# Side-chain variants of a minibinder against a phosphatase

A tyrosine at the end of a helix marks the binding site on the target, a phosphatase, offering both a ring to pack against and a hydroxyl for hydrogen bonding. A 92-residue minibinder meets this surface mainly with its second and third helices. All structures and effects on binding described here come from computational prediction, and none has been measured.

Target sequence: MTTVIAPPRAAVAFDLEGGLIDVSGIHHLAHDASQFHRASLGCPANLTVLAAAHRALRDGKAVLVMTGGDRRLEQLVRVWLGQYGVPAAMVLMRCRGDYRPGAVVKRERLRAVHRQFPSLTVWSADPNVTRLSEPDGIDVVALPGYWGDTQ

Starting binder: SGKIDDKEKKKVEKKIAKIRKKQVKELEKVRDKFKGLGEAGDLDFYKDIDKVLEKYAKKVNKVLANVDDNDFIISIFNQIVADIDPIWAEYR

Each step mutates the reference, meaning the best binder so far, and is judged against it.

## Step 1: E39L+I74V

Binder E39, in helix 2, forms salt bridges with target R55 and R58, while I74, in helix 3, rests against target Q75 and L76. E39L+I74V leaves a weaker predicted binder. The variant cannot be placed reliably on the target. Lost charge pairing or reduced packing could be responsible, and the two are not separated.

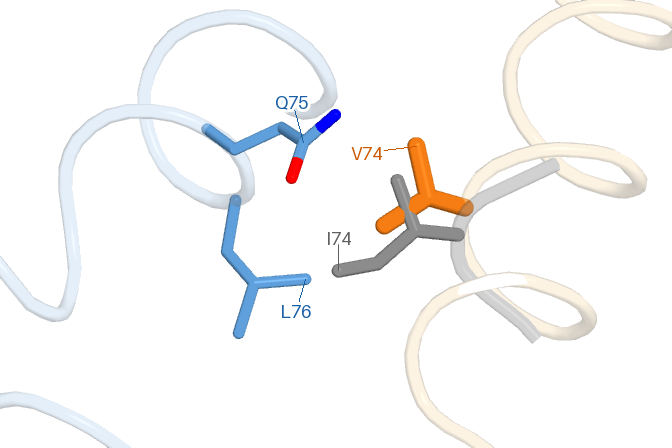
I74V beside target Q75 and L76, with the old side chain in gray, the new one in orange and target residues in blue. Each close-up shows one of several predicted models, with close polar atoms joined by dashes; only those that persist from model to model count as bonds in the text.

## Step 2: F77I

Binder F77, in helix 3, lies against target V79. Following F77I, predicted affinity decreases sharply, and no dependable bound arrangement emerges. Isoleucine is still hydrophobic, but it branches next to the backbone, which may suit this helical position poorly.

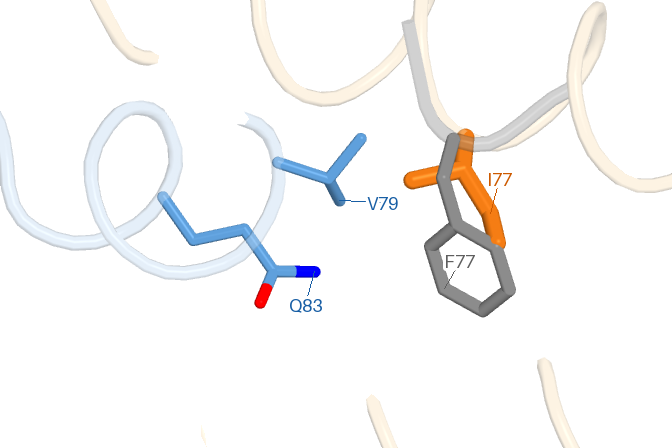
F77I with target V79 and Q83.

## Step 3: E39Q+R92E

Binder E39 pairs with target R55 and R58, and the terminal R92 touches target H54 and L57 while hydrogen bonding to the G85 backbone. Were the binder to take on E39Q+R92E, the expected result would be a large loss of binding. The new contacts are uncertain. A negative side chain at position 92 may fit poorly, although neutralizing E39 could also contribute.

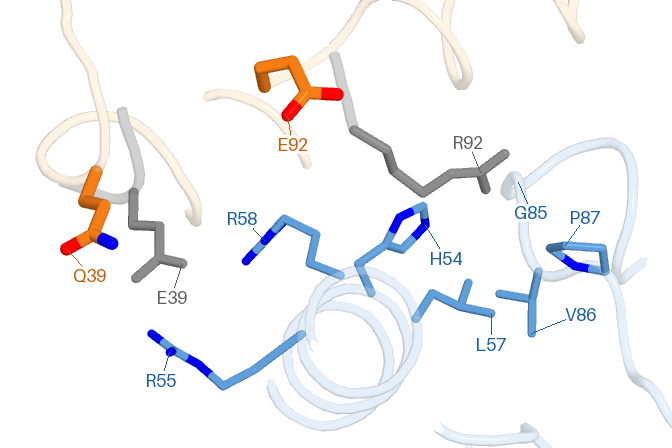
E39Q+R92E laid onto the reference pose, with target H54, R55, L57, R58 and G85.

## Step 4: I74F

Binder I74 sits against target Q75 and L76. In the I74F variant, the modelled interaction is weakened and the binding geometry is unresolved. A rigid ring may be too bulky for the space that isoleucine fills.

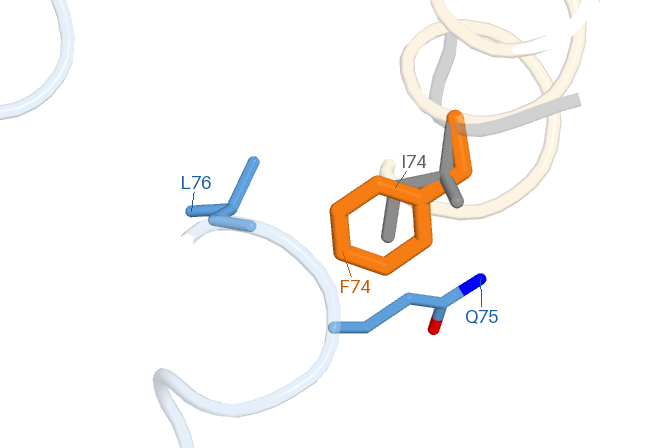
I74F with target Q75 and L76.

## Step 5: R92Y

Binder R92 reaches target H54, L57 and the G85 backbone. R92Y leaves the binder weaker by prediction, without a trustworthy placement. Tyrosine plausibly cannot reproduce the flexible reach and hydrogen bonding of arginine.

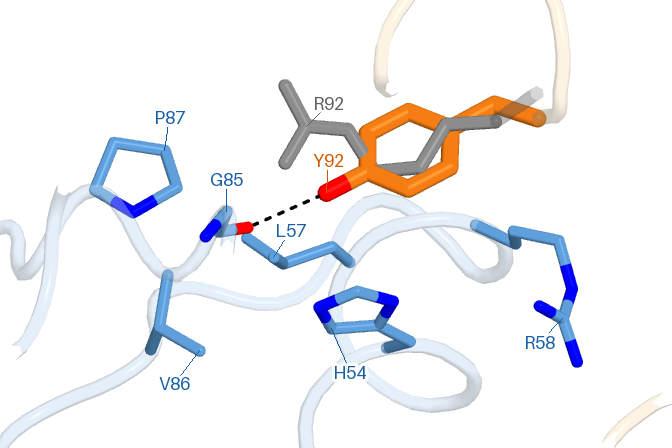
R92Y with target H54, L57, R58 and G85 through P87.

## Step 6: D50Y

Binder D50, in helix 2, contacts target L47 and Y84 and hydrogen bonds to the latter. Computed affinity decreases following D50Y. No reliable complex shows where the ring goes, but it probably disrupts a polar contact suited to the short carboxylate.

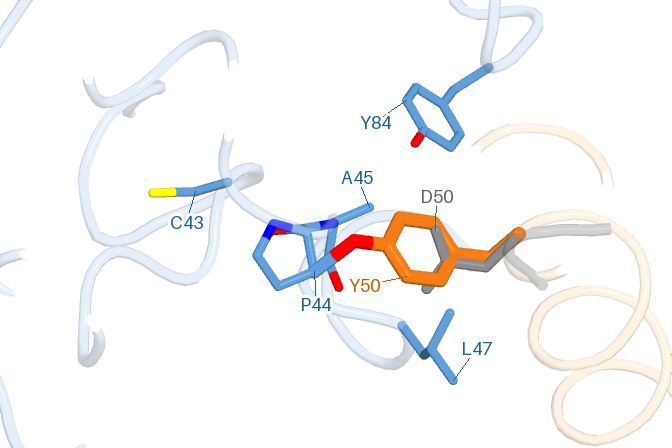
D50Y with target P44, A45, L47 and Y84.

## Step 7: D68Y+N70Y

Neither binder D68, in a loop, nor N70, in helix 3, touches the target consistently. With D68Y+N70Y, the predicted result is a large improvement in binding, and this variant becomes the reference. Y70 now lies against target L76, Y68 makes no lasting contact, and binder R92 loses its contact with target H54. Added hydrophobic packing by Y70 is the likelier explanation, though the pair does not isolate it.

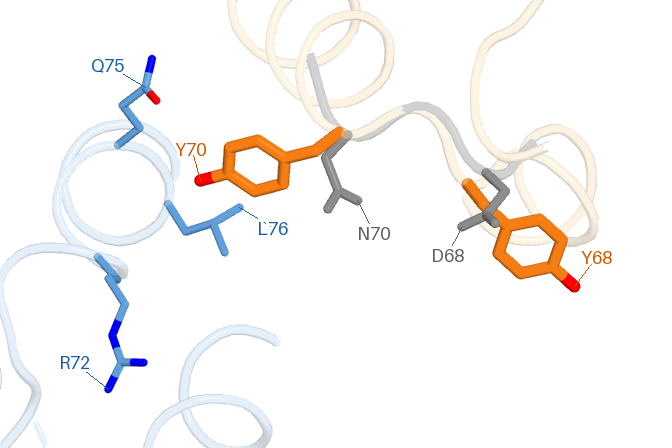
D68Y+N70Y with target R72, Q75 and L76.

## Step 8: Y70F

Binder Y70 leans on target L76. In the Y70F variant, the predicted interaction is weakened. F70 still meets target L76 and also touches Q75, so the contacts do not explain the decline. The hydroxyl may help at this partly polar edge of the site.

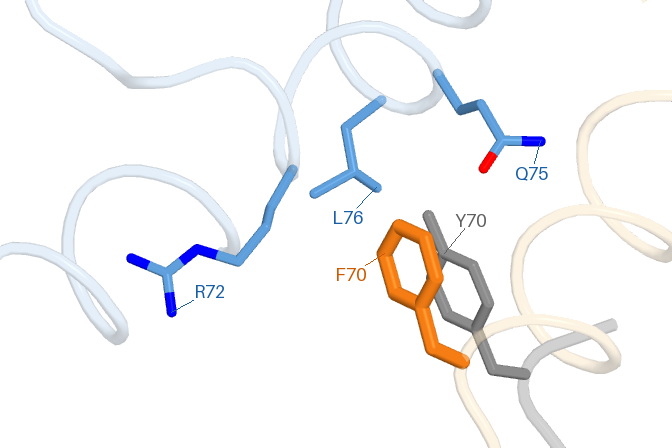
Y70F with target R72, Q75 and L76.

## Step 9: Y68D+F77L

Binder Y68 has no stable partner on the target, while F77 contacts target V79. Y68D+F77L yields a stronger predicted binder, and both mutations are carried forward. L77 keeps the V79 contact, the restored D68 stays unengaged, and binder V81 no longer touches target Q83. Leucine branches farther from the backbone than the isoleucine of step 2 and may fit more comfortably, but the gain cannot be assigned to either mutation alone.

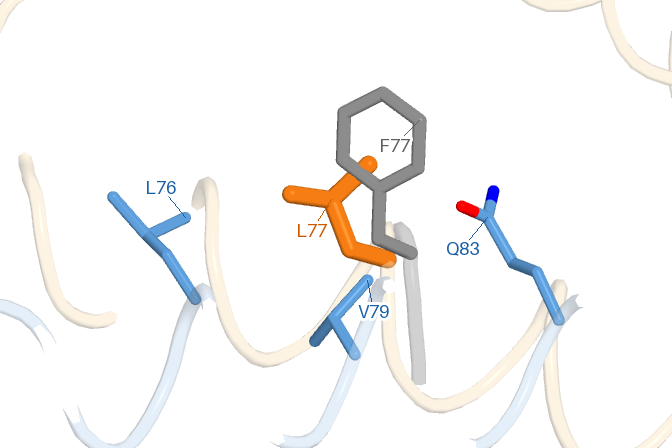
F77L with target L76, V79 and Q83.

## Step 10: W88Y+R92Y

Binder W88, in helix 3, nestles against target H54, Y84 and G85 and hydrogen bonds to the Q83 backbone. Binder R92 now touches target R58 and retains its bond to G85. Following W88Y+R92Y, expected affinity falls steeply, and the binder's position becomes uncertain. Tyrosine probably cannot match the indole's breadth and bonding geometry, although R92Y was already unfavorable alone.

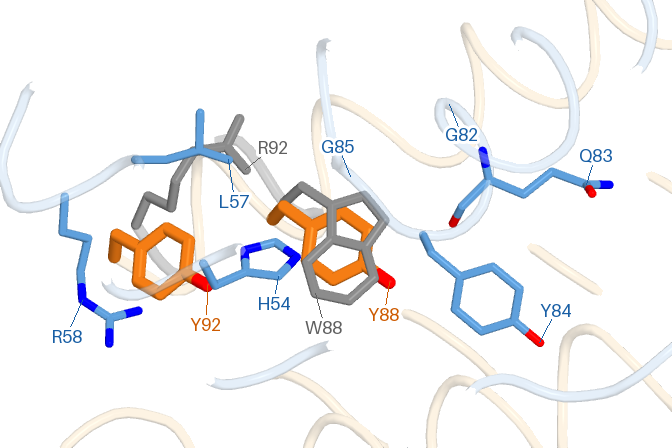
W88Y+R92Y laid onto the reference pose, with target H54, R58, Q83, Y84 and G85.

## Step 11: I80A

Binder I80, in helix 3, only grazes target Q83. Were the binder to take on I80A, the modelled result would be a loss of binding. A80 has no persistent contact with the target. So marginal a contact hardly explains the loss, and isoleucine may also support the binder's own fold.

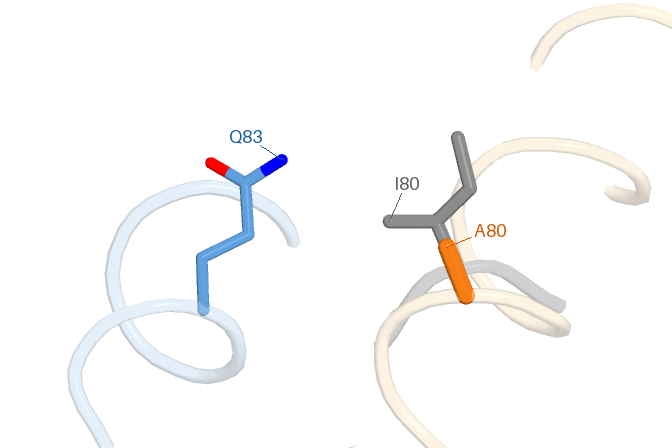
I80A with target Q83.

## Step 12: K47Q+L53M

In binder helix 2, K47 lies along target L47, and L53 meets target Q83 and Y84. In the K47Q+L53M variant, the computed interaction is greatly weakened. Both new side chains keep those partners. Binder Y46 gains a hydrogen bond to target H54, and binder V81 and R92 gain contacts with target Q83 and P87 respectively, but binder D50 stops packing against target Y84. A disturbance around that tyrosine may outweigh the additions, though the contacts do not clearly explain so large a drop.

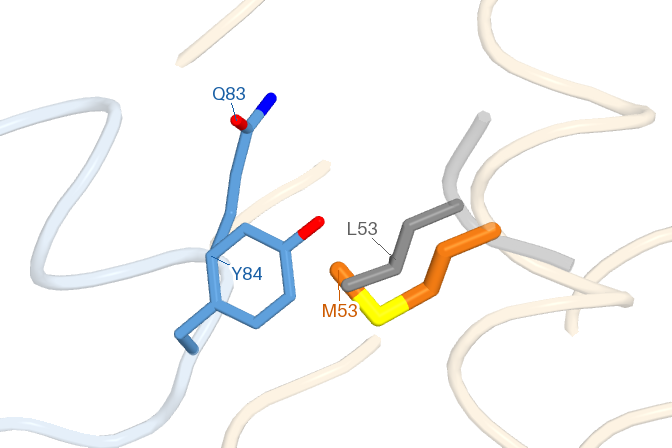
L53M with target Q83 and Y84.

## Step 13: E54M

Binder E54, in helix 2, just brushes target P44. E54M leaves a stronger predicted binder and enters the reference. M54 settles against the target loop at G42, C43 and P44. A flexible, nonpolar side chain likely covers this uncharged stretch better than a carboxylate, which is costly to remove from water.

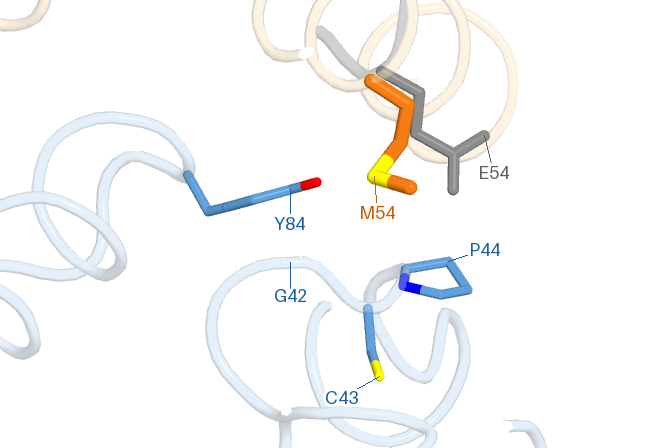
E54M with target G42, C43, P44 and Y84.

## Step 14: D50F+L53V

Binder D50 now touches target P44, L47 and Y84, hydrogen bonding to Y84 and the A45 backbone. Binder L53 contacts target Q83 and Y84. Following D50F+L53V, predicted affinity decreases greatly.

F50 reaches target L47, L50, H54 and Y84 without either hydrogen bond, while V53 keeps leucine's partners. Among other shifts, binder L43 and Y46 lose target L47 and L50 respectively, and binder M54 trades target C43 for Y84. Consistent with step 6, aromatic packing seems a poor substitute for aspartate's bonds, though L53V may share the blame.

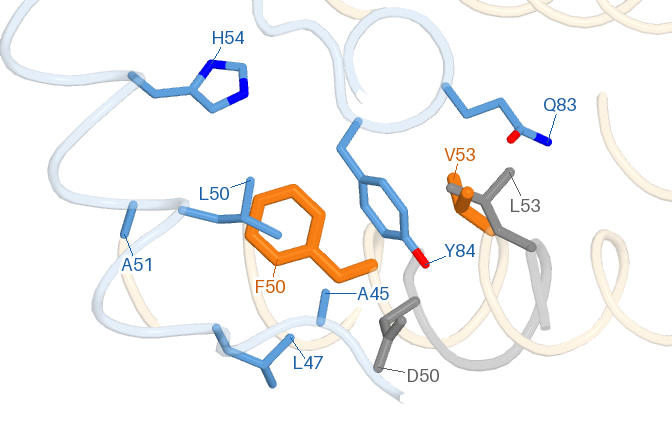
D50F+L53V with target A45, L47, L50, H54, Q83 and Y84.

## Step 15: I84H+W88K

In binder helix 3, I84 rests on target Q83, and W88 bonds to the Q83 backbone while covering target H54, Y84 and G85. Adopting I84H+W88K would bring a large predicted loss of binding. No convincing complex results. Removal of the indole is a likely cause, as in step 10, but neither step changes W88 alone.

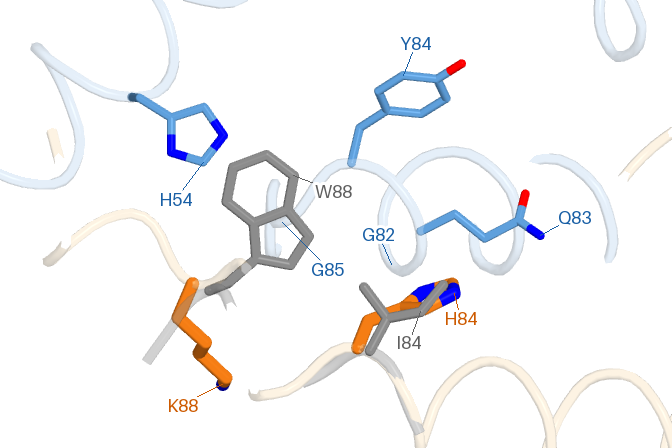
I84H+W88K laid onto the reference pose, with target H54 and G82 through G85.

## Step 16: K47R

Binder K47 contacts target L47. In the K47R variant, the modelled interaction is essentially preserved, and the reference keeps lysine. Arginine touches the same leucine, suggesting that the aliphatic stem of either side chain serves.

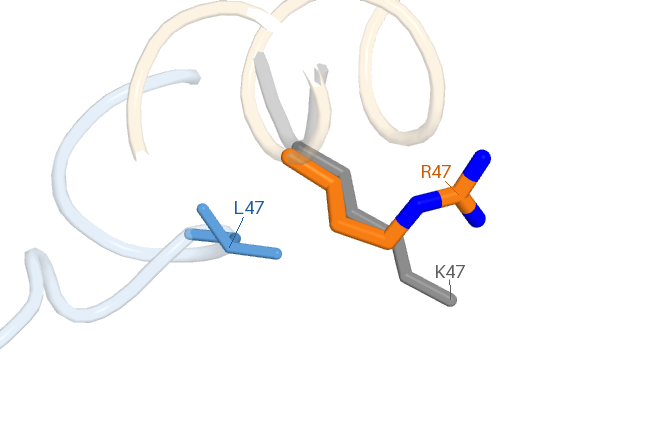
K47R with target L47.

## Step 17: E39A+L43F

In binder helix 2, E39 now makes only a glancing contact with target R58, and L43 touches target L47. E39A+L43F leaves a binder predicted to be about equally good, and it is not retained. A39 has no regular partner, while F43 maintains the L47 contact. Both positions appear tolerant in this background, unless opposing effects cancel.

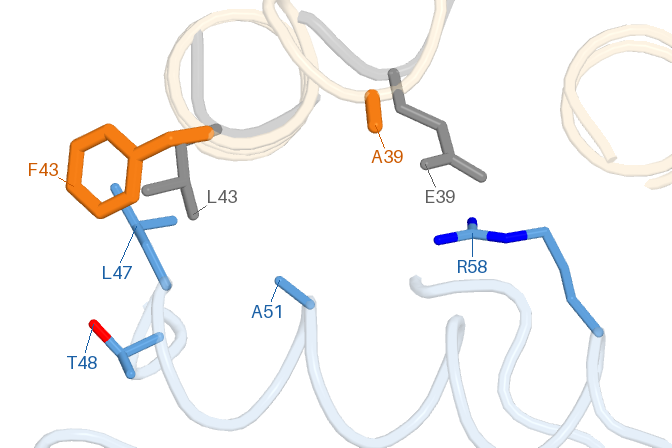
E39A+L43F with target L47, T48, A51 and R58.

## The best design and what the target favors

The best design is the variant from step 13, which differs from the start by E54M+N70Y+F77L. It is predicted to bind far better than the start, with a confidently modelled interface.

Final binder: SGKIDDKEKKKVEKKIAKIRKKQVKELEKVRDKFKGLGEAGDLDFYKDIDKVLMKYAKKVNKVLANVDDYDFIISILNQIVADIDPIWAEYR

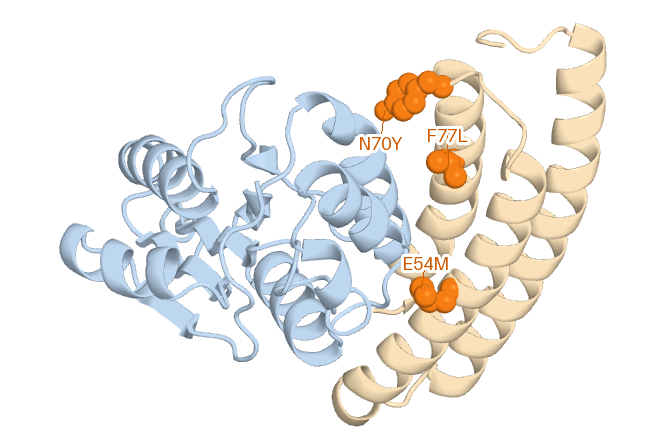
The final complex, with the target in pale blue, the binder in pale orange and side chains that differ from the start as orange spheres.

The predictions favor a binder that surrounds target Y84 with a short hydrogen bond acceptor at D50, an aliphatic side chain at L53 and a broad indole at W88. They also favor extended coverage, with methionine at binder position 54 over the target's G42 to P44 loop and tyrosine, rather than phenylalanine, at position 70 against target L76.

Along helix 3, aliphatic I74, L77, V81 and I84 follow the target helix from Q75 to Q83, and nearby I80 is preferred over alanine. In helix 2, Y46 covers target L50, A51 and H54, and D42 pairs with target R58, although neither binder residue is varied. Binder positions 39 and 43 appear permissive in the final background, and position 47 accepts lysine or arginine.

The predictions disfavor aromatic rings at binder positions 50 and 74, isoleucine at 77 and tyrosine in place of R92. Replacing L53 or W88 also looks risky, though that evidence comes only from paired mutations.